Reshaping a nanobody against arsenate reductase

The target is a bacterial arsenate reductase: MQTVIFACVHNAGRSQMAAAFFNLLADPSEARAVSAGTAPALRVHPEVLEVMKEMGIDLSETRPQKLTDELARQGQLLITMGCGDQCPYVPGLRRDDWPLPDPKGRSIEEVRNVRNEIRTRVYDLLKAEGLSLAESLHGRAGPPPDHSGANKDPGA

The starting nanobody, numbered sequentially along its chain, is: EVQLVESGGGLVQPGGSLRLSCAASGFTFSKFWMSWVRQAPGKGLEWIGRINTAGGTDYNPSLKSLVTISRDNSKNTLYLQMNSLRAEDTATYYCARYRLPFPLRDEGPLEDFAYWGQGTTVTVSS

Every structure and every shift in binding described here comes from computation, not from measurement.

What happens with tyrosine in place of Trp33 in the nanobody's CDR1 loop, plus tryptophan in place of Pro103 and threonine in place of Glu107 in CDR3? This candidate ranks far lower than the start, which remains the working design. Originally, Trp33 rests against the target's Met55, the backbone of Pro103 hydrogen-bonds to the target's Arg119, and Glu107 has no regular partner. The mutated nanobody cannot be placed reliably on the target, and no single mutation can be blamed.

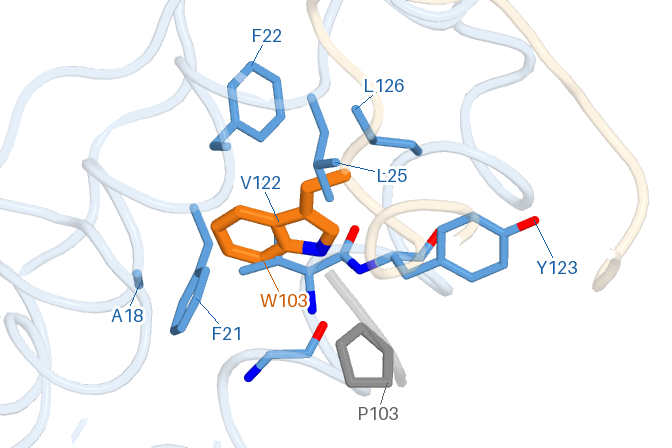
Tryptophan in place of Pro103, overlaid on the earlier pose, with the old side chain gray, the new one orange, and target residues including Phe21, Arg119 and Tyr123 blue. Each close-up shows one of several predicted models, with close polar atoms joined by dashes; some don't hold up in repeat predictions, and the text doesn't count them.

Does serine in place of Gly26, in CDR1, make a difference? It scores about level with the working design and is not kept. Neither residue holds a lasting contact with the target, so the added hydroxyl group probably has nothing to act on.

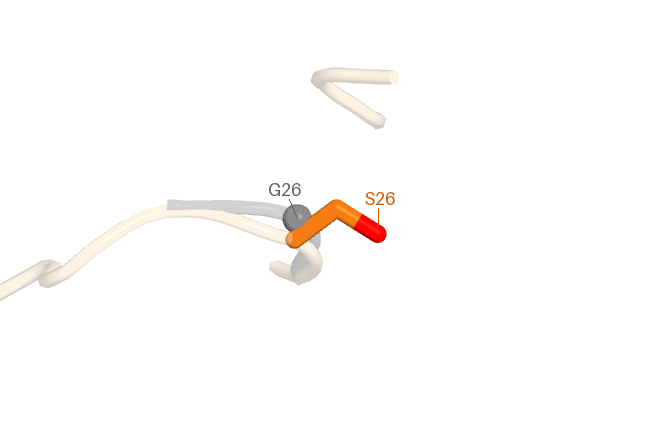
Serine in place of Gly26, with the old binder overlaid on the new pose and no target residue near enough to draw.

How about lysine in place of Pro109, in CDR3? This mutation is predicted to boost binding and joins the working design. The proline has no stable contact, whereas the lysine grazes the target's Asp153, where opposite charges may help. Elsewhere, the binder's Leu45 and Leu110 engage the target's Asn151 and its Leu100 meets the target's Leu25, although its Asn52 stops leaning on the target's Glu54. The benefit may be partly indirect.

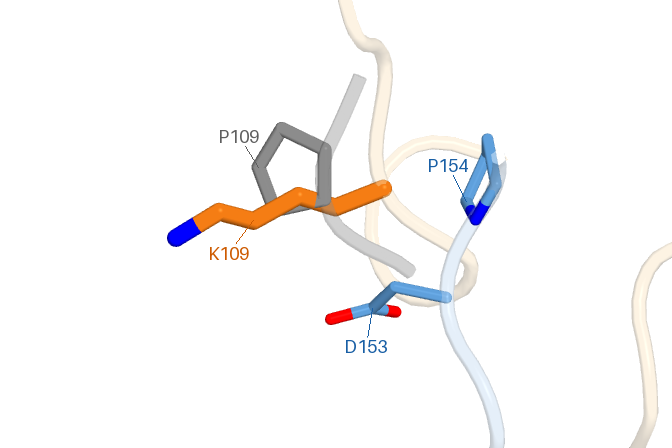
Lysine in place of Pro109, with the target's Asp153 and Pro154.

What does leucine in place of Arg99 do in CDR3? The ranking hardly moves, and arginine stays. It only brushes the target's Leu133 and Leu137, and leucine finds no steady contact even with these greasy residues. A backbone hydrogen bond from the binder's Leu45 to the target's Asn151 disappears at no apparent cost.

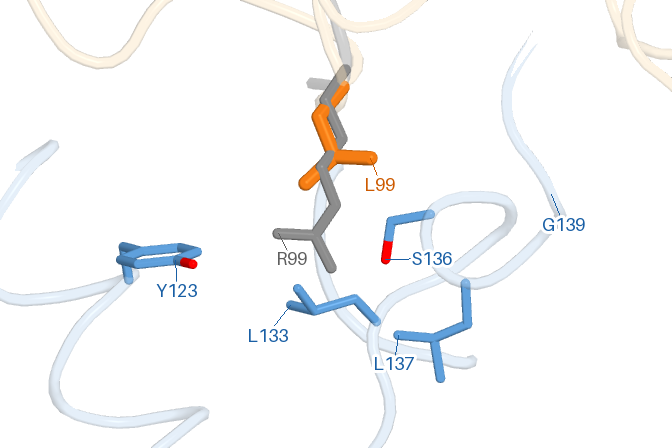
Leucine in place of Arg99, with target residues including Tyr123, Leu133 and Leu137.

How does phenylalanine in place of Ala114, near the end of CDR3, fare? It scores below the working design and is dropped. Alanine just reaches the target's Ala141, while the ring presses against both Arg140 and Ala141. However, the nanobody shifts, and its Asn52 loses a hydrogen bond to the backbone of the target's Glu54. The extra bulk seems to gain local contact at the expense of the wider fit.

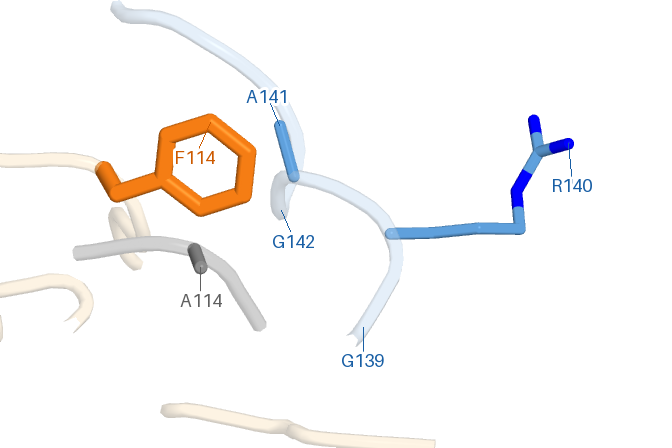
Phenylalanine in place of Ala114, with the target's Gly139 through Gly142.

What about leucine in place of Ala54, in CDR2? The candidate ranks far higher and becomes the working design. Alanine merely skims the target's Gly56, but leucine lies against Lys53, Gly56, Ile57 and Asp58, where a target helix runs into a loop. The binder's Asn52 also gains a hydrogen bond to the backbone of the target's Lys53. The larger nonpolar side chain probably covers surface that alanine cannot reach.

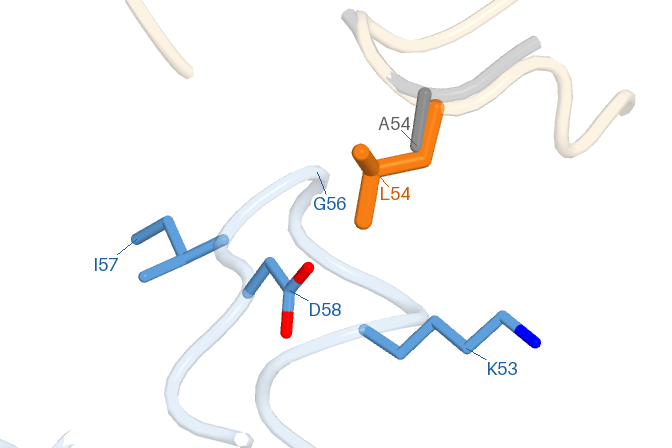
Leucine in place of Ala54, with the target's Lys53, Gly56, Ile57 and Asp58.

What if CDR3 takes glycine in place of Pro101, leucine in place of Glu107 and arginine in place of Tyr115? Together they are predicted to diminish binding sharply, and none is kept. Beforehand, Pro101 touches the target's Leu137 and Glu107 its Ala156, while Tyr115 lies along its Gly139, Arg140 and Ala141, hydrogen-bonding to the Gly139 backbone. Afterward, no dependable pose emerges. A looser loop or the missing aromatic ring could be responsible, but the effects cannot be separated.

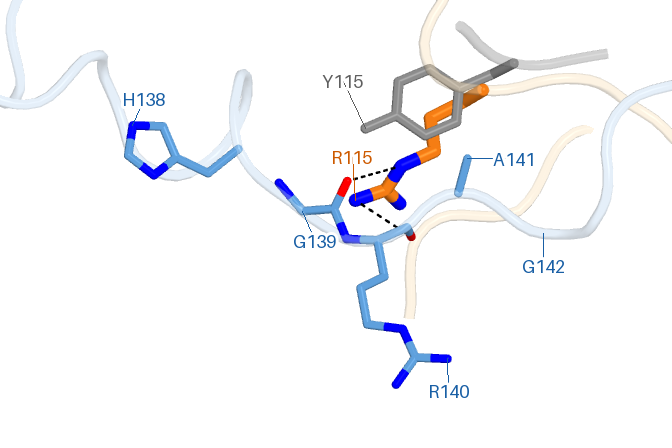
Arginine in place of Tyr115, with the target's His138 through Gly142.

Does glutamate in place of Asp112, in CDR3, change anything? The two versions rank about equally, so the working design stands. Neither acid has a consistent partner on the target. The pose does move: among other exchanges, the binder's Leu45 trades the target's Pro145 for Pro144, and its Arg97 gains a hydrogen bond to the backbone of the target's Ser136. Gains and losses appear to balance.

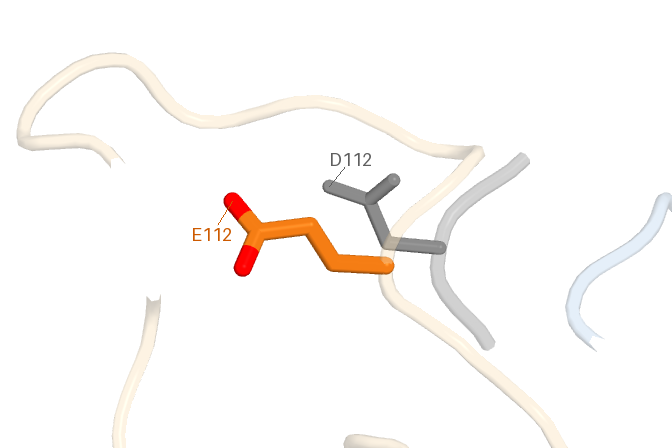
Glutamate in place of Asp112, with no target residue near enough to draw.

How does phenylalanine in place of Ala114 behave now that the binder carries Leu54? It scores far below the working design and is again set aside. Here alanine shares a backbone hydrogen bond with the target's Gly142, while phenylalanine sits against Ala141 instead. In the binder's framework, Gln39 loses its bond to the target's Asp146 backbone, and Leu45 leaves the target's Pro145 and His147 for Pro144. Both attempts suggest that a large ring here disturbs contacts elsewhere.

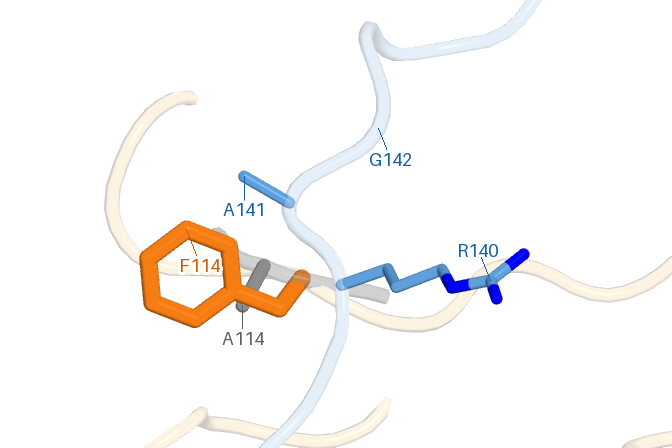
Phenylalanine in place of Ala114, with the target's Arg140, Ala141 and Gly142.

What comes of lysine in place of Pro101, in CDR3? Predicted binding diminishes greatly, so proline stays. Proline nestles against the target's Leu137, whereas lysine makes only glancing contact with its Leu24 and Ala134. The nanobody moves, and its Phe32 also parts from the target's Leu137. A flexible, charged side chain is probably a poor substitute for a rigid ring that shapes the loop beside a greasy surface.

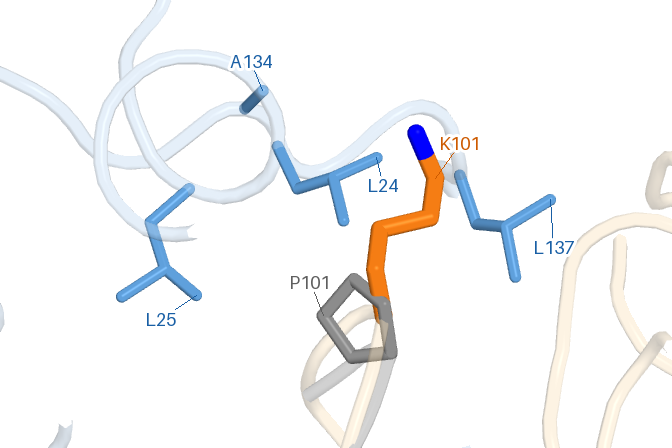
Lysine in place of Pro101, with the target's Leu24, Leu25, Ala134 and Leu137.

And glycine in place of Asn52, in CDR2? This candidate ranks far lower and is discarded. Asparagine hydrogen-bonds to the backbone of the target's Lys53 and Glu54 and touches its Gly56. Glycine maintains none of these contacts, and the pose changes. Backbone groups at a helix end often have hydrogen-bonding capacity to spare, which may be why an amide side chain suits this spot.

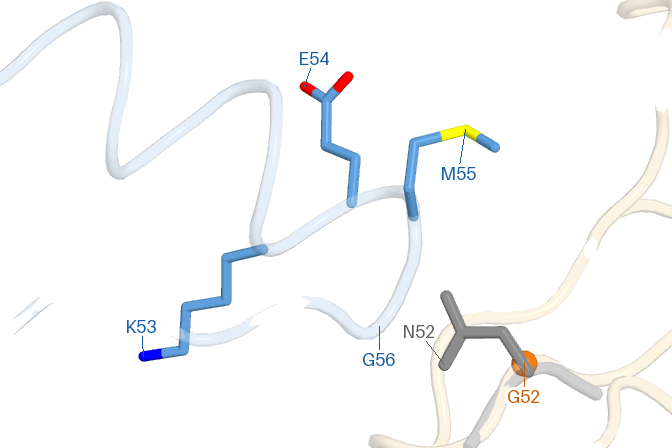
Glycine in place of Asn52, with the target's Lys53 through Gly56.

What does a charge reversal do, with glutamate in place of Arg99? It scores about the same as the working design, which keeps arginine. In that design the arginine hydrogen-bonds to the backbone of the target's Leu137, while glutamate has no settled contact. The binder's Phe32 and Pro101 also leave Leu137, but its Thr28 and Phe32 pick up the target's Glu135, perhaps compensating. With leucine also neutral, position 99 looks tolerant.

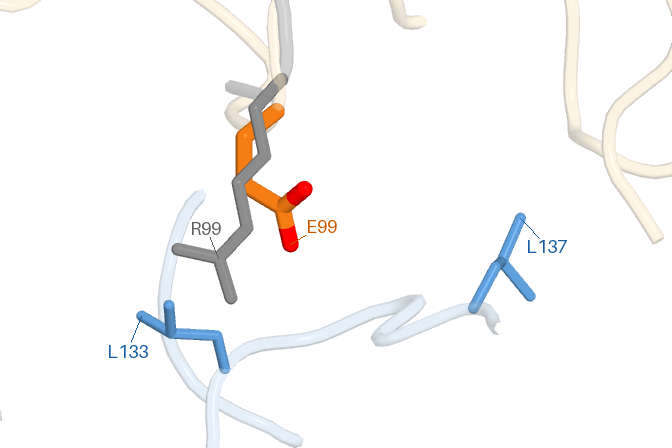
Glutamate in place of Arg99, with the target's Leu133 and Leu137.

How does CDR3 respond to tyrosine in place of Arg105, proline in place of Gly108 and glutamate in place of Asp112? The trio scores above the working design, and all three are carried forward. Their own contacts do not explain why: position 105 grazes the target's Arg119 either way, position 108 gives up faint contact with the target's Asp153 and Pro154, and position 112 remains unengaged. Elsewhere, the binder's Arg97 and Arg99 gain hydrogen bonds to the target's Ser136 and Tyr123 respectively, as some framework bonds vanish. Proline may stiffen the loop, but only glutamate has been tried alone, and it is neutral.

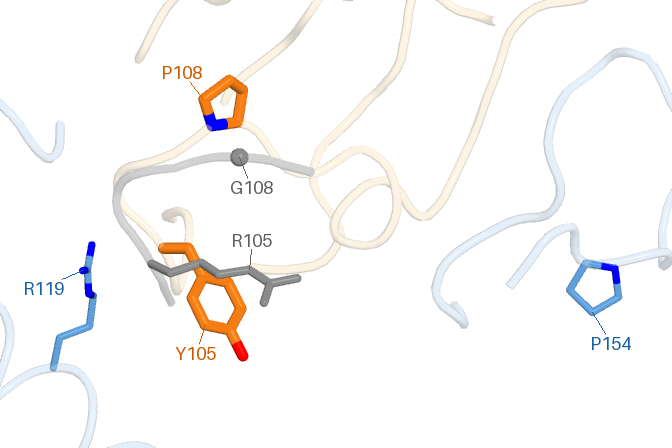
Tyrosine in place of Arg105 and proline in place of Gly108, with the target's Arg119 and Pro154.

What about tryptophan in place of Phe102, in CDR3? It is predicted to diminish binding substantially and is not adopted. Phenylalanine sits among the target's Phe21, Leu24, Leu25, Met55 and Arg119. Tryptophan adds a hydrogen bond to the Met55 backbone but loses Leu24. The nanobody also shifts, and its Trp33 and Asn52 lose their bonds to the target's backbone at Lys53 through Met55. The pocket seems too snug for the double ring.

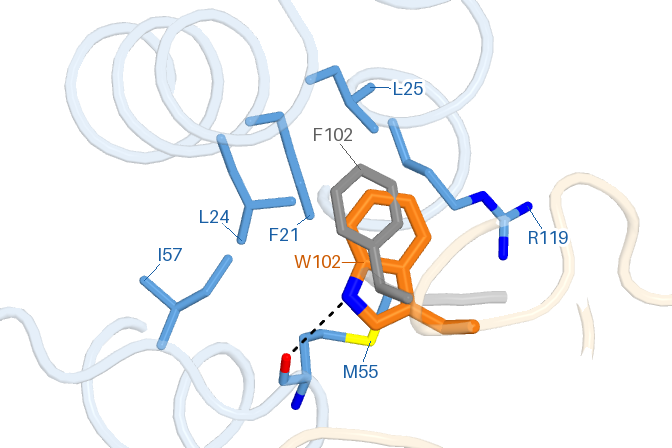
Tryptophan in place of Phe102, with target residues including Phe21, Leu24, Leu25 and Met55.

Does leucine in place of Glu111, in CDR3, matter? Predicted binding is essentially unchanged, and glutamate remains. Both side chains only skirt the target's Ala141, so this position is probably too peripheral for its charge to count.

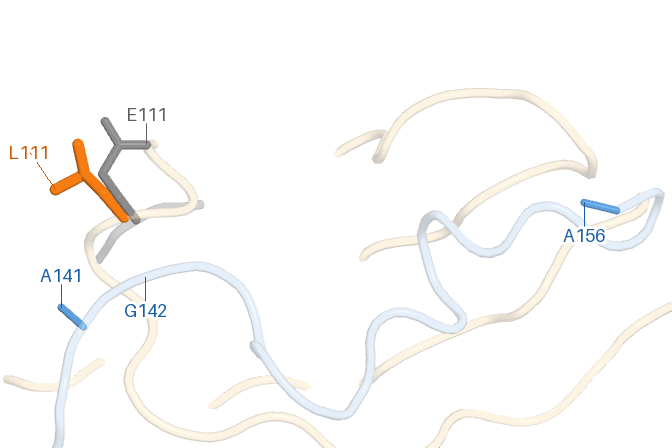
Leucine in place of Glu111, with the target's Ala141, Gly142 and Ala156.

What follows from valine in place of Phe32 in CDR1, with isoleucine in place of Leu100 and histidine in place of Leu104 in CDR3? The combination ranks far lower, leaving the working design as it is. Positions 32 and 100 both lose the target's Leu137, though isoleucine retains its Leu25 and Tyr123. Histidine preserves the backbone bond to the target's Arg119 and the contact with its Tyr123. Thinner nonpolar packing and an accompanying shift in pose may explain the drop, but no mutation is tested separately.

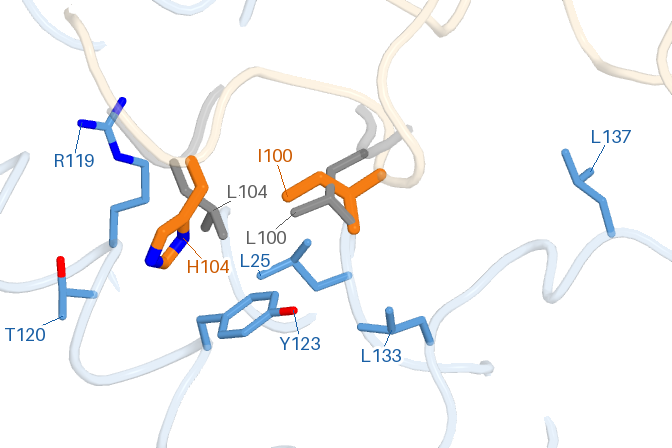
Isoleucine in place of Leu100 and histidine in place of Leu104, with target residues including Leu25, Arg119, Tyr123 and Leu137.

The best design overall carries Leu54, Tyr105, Pro108, Lys109 and Glu112. It ranks far higher than the start, and its interface is predicted with confidence. Its sequence is: EVQLVESGGGLVQPGGSLRLSCAASGFTFSKFWMSWVRQAPGKGLEWIGRINTLGGTDYNPSLKSLVTISRDNSKNTLYLQMNSLRAEDTATYYCARYRLPFPLYDEPKLEEFAYWGQGTTVTVSS

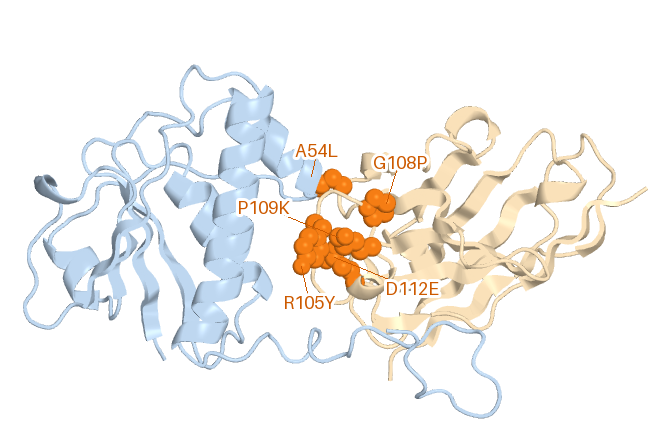
The whole final complex, with the target pale blue, the binder pale orange and the side chains that differ from the start as orange spheres.

So what does this target want from a binder? The predictions favor a closely fitted nonpolar stretch of CDR3: phenylalanine at 102 in the target's pocket around Phe21, Leu25 and Met55, proline at 101, and leucines at 100 and 104 against the target's Tyr123. The binder's Phe32 joins in at the target's Leu137. Alongside, the backbone at 103 and 104 hydrogen-bonds to the target's Arg119, and the binder's Asp106, never varied here, forms salt bridges with the target's Arg115 and Arg119.

Around the target's Lys53 to Asp58, the predictions favor asparagine at binder position 52 for hydrogen bonds to the target's backbone and leucine at 54 for packing, with the binder's Trp33 against the target's Met55. They disfavor bulkier rings at 102 or 114, lysine at 101 and glycine at 52, while the mutations tried alone at 26, 99, 111 and 112 make little difference. Above all, they argue against extra bulk that wins a local contact while unsettling the rest of the interface.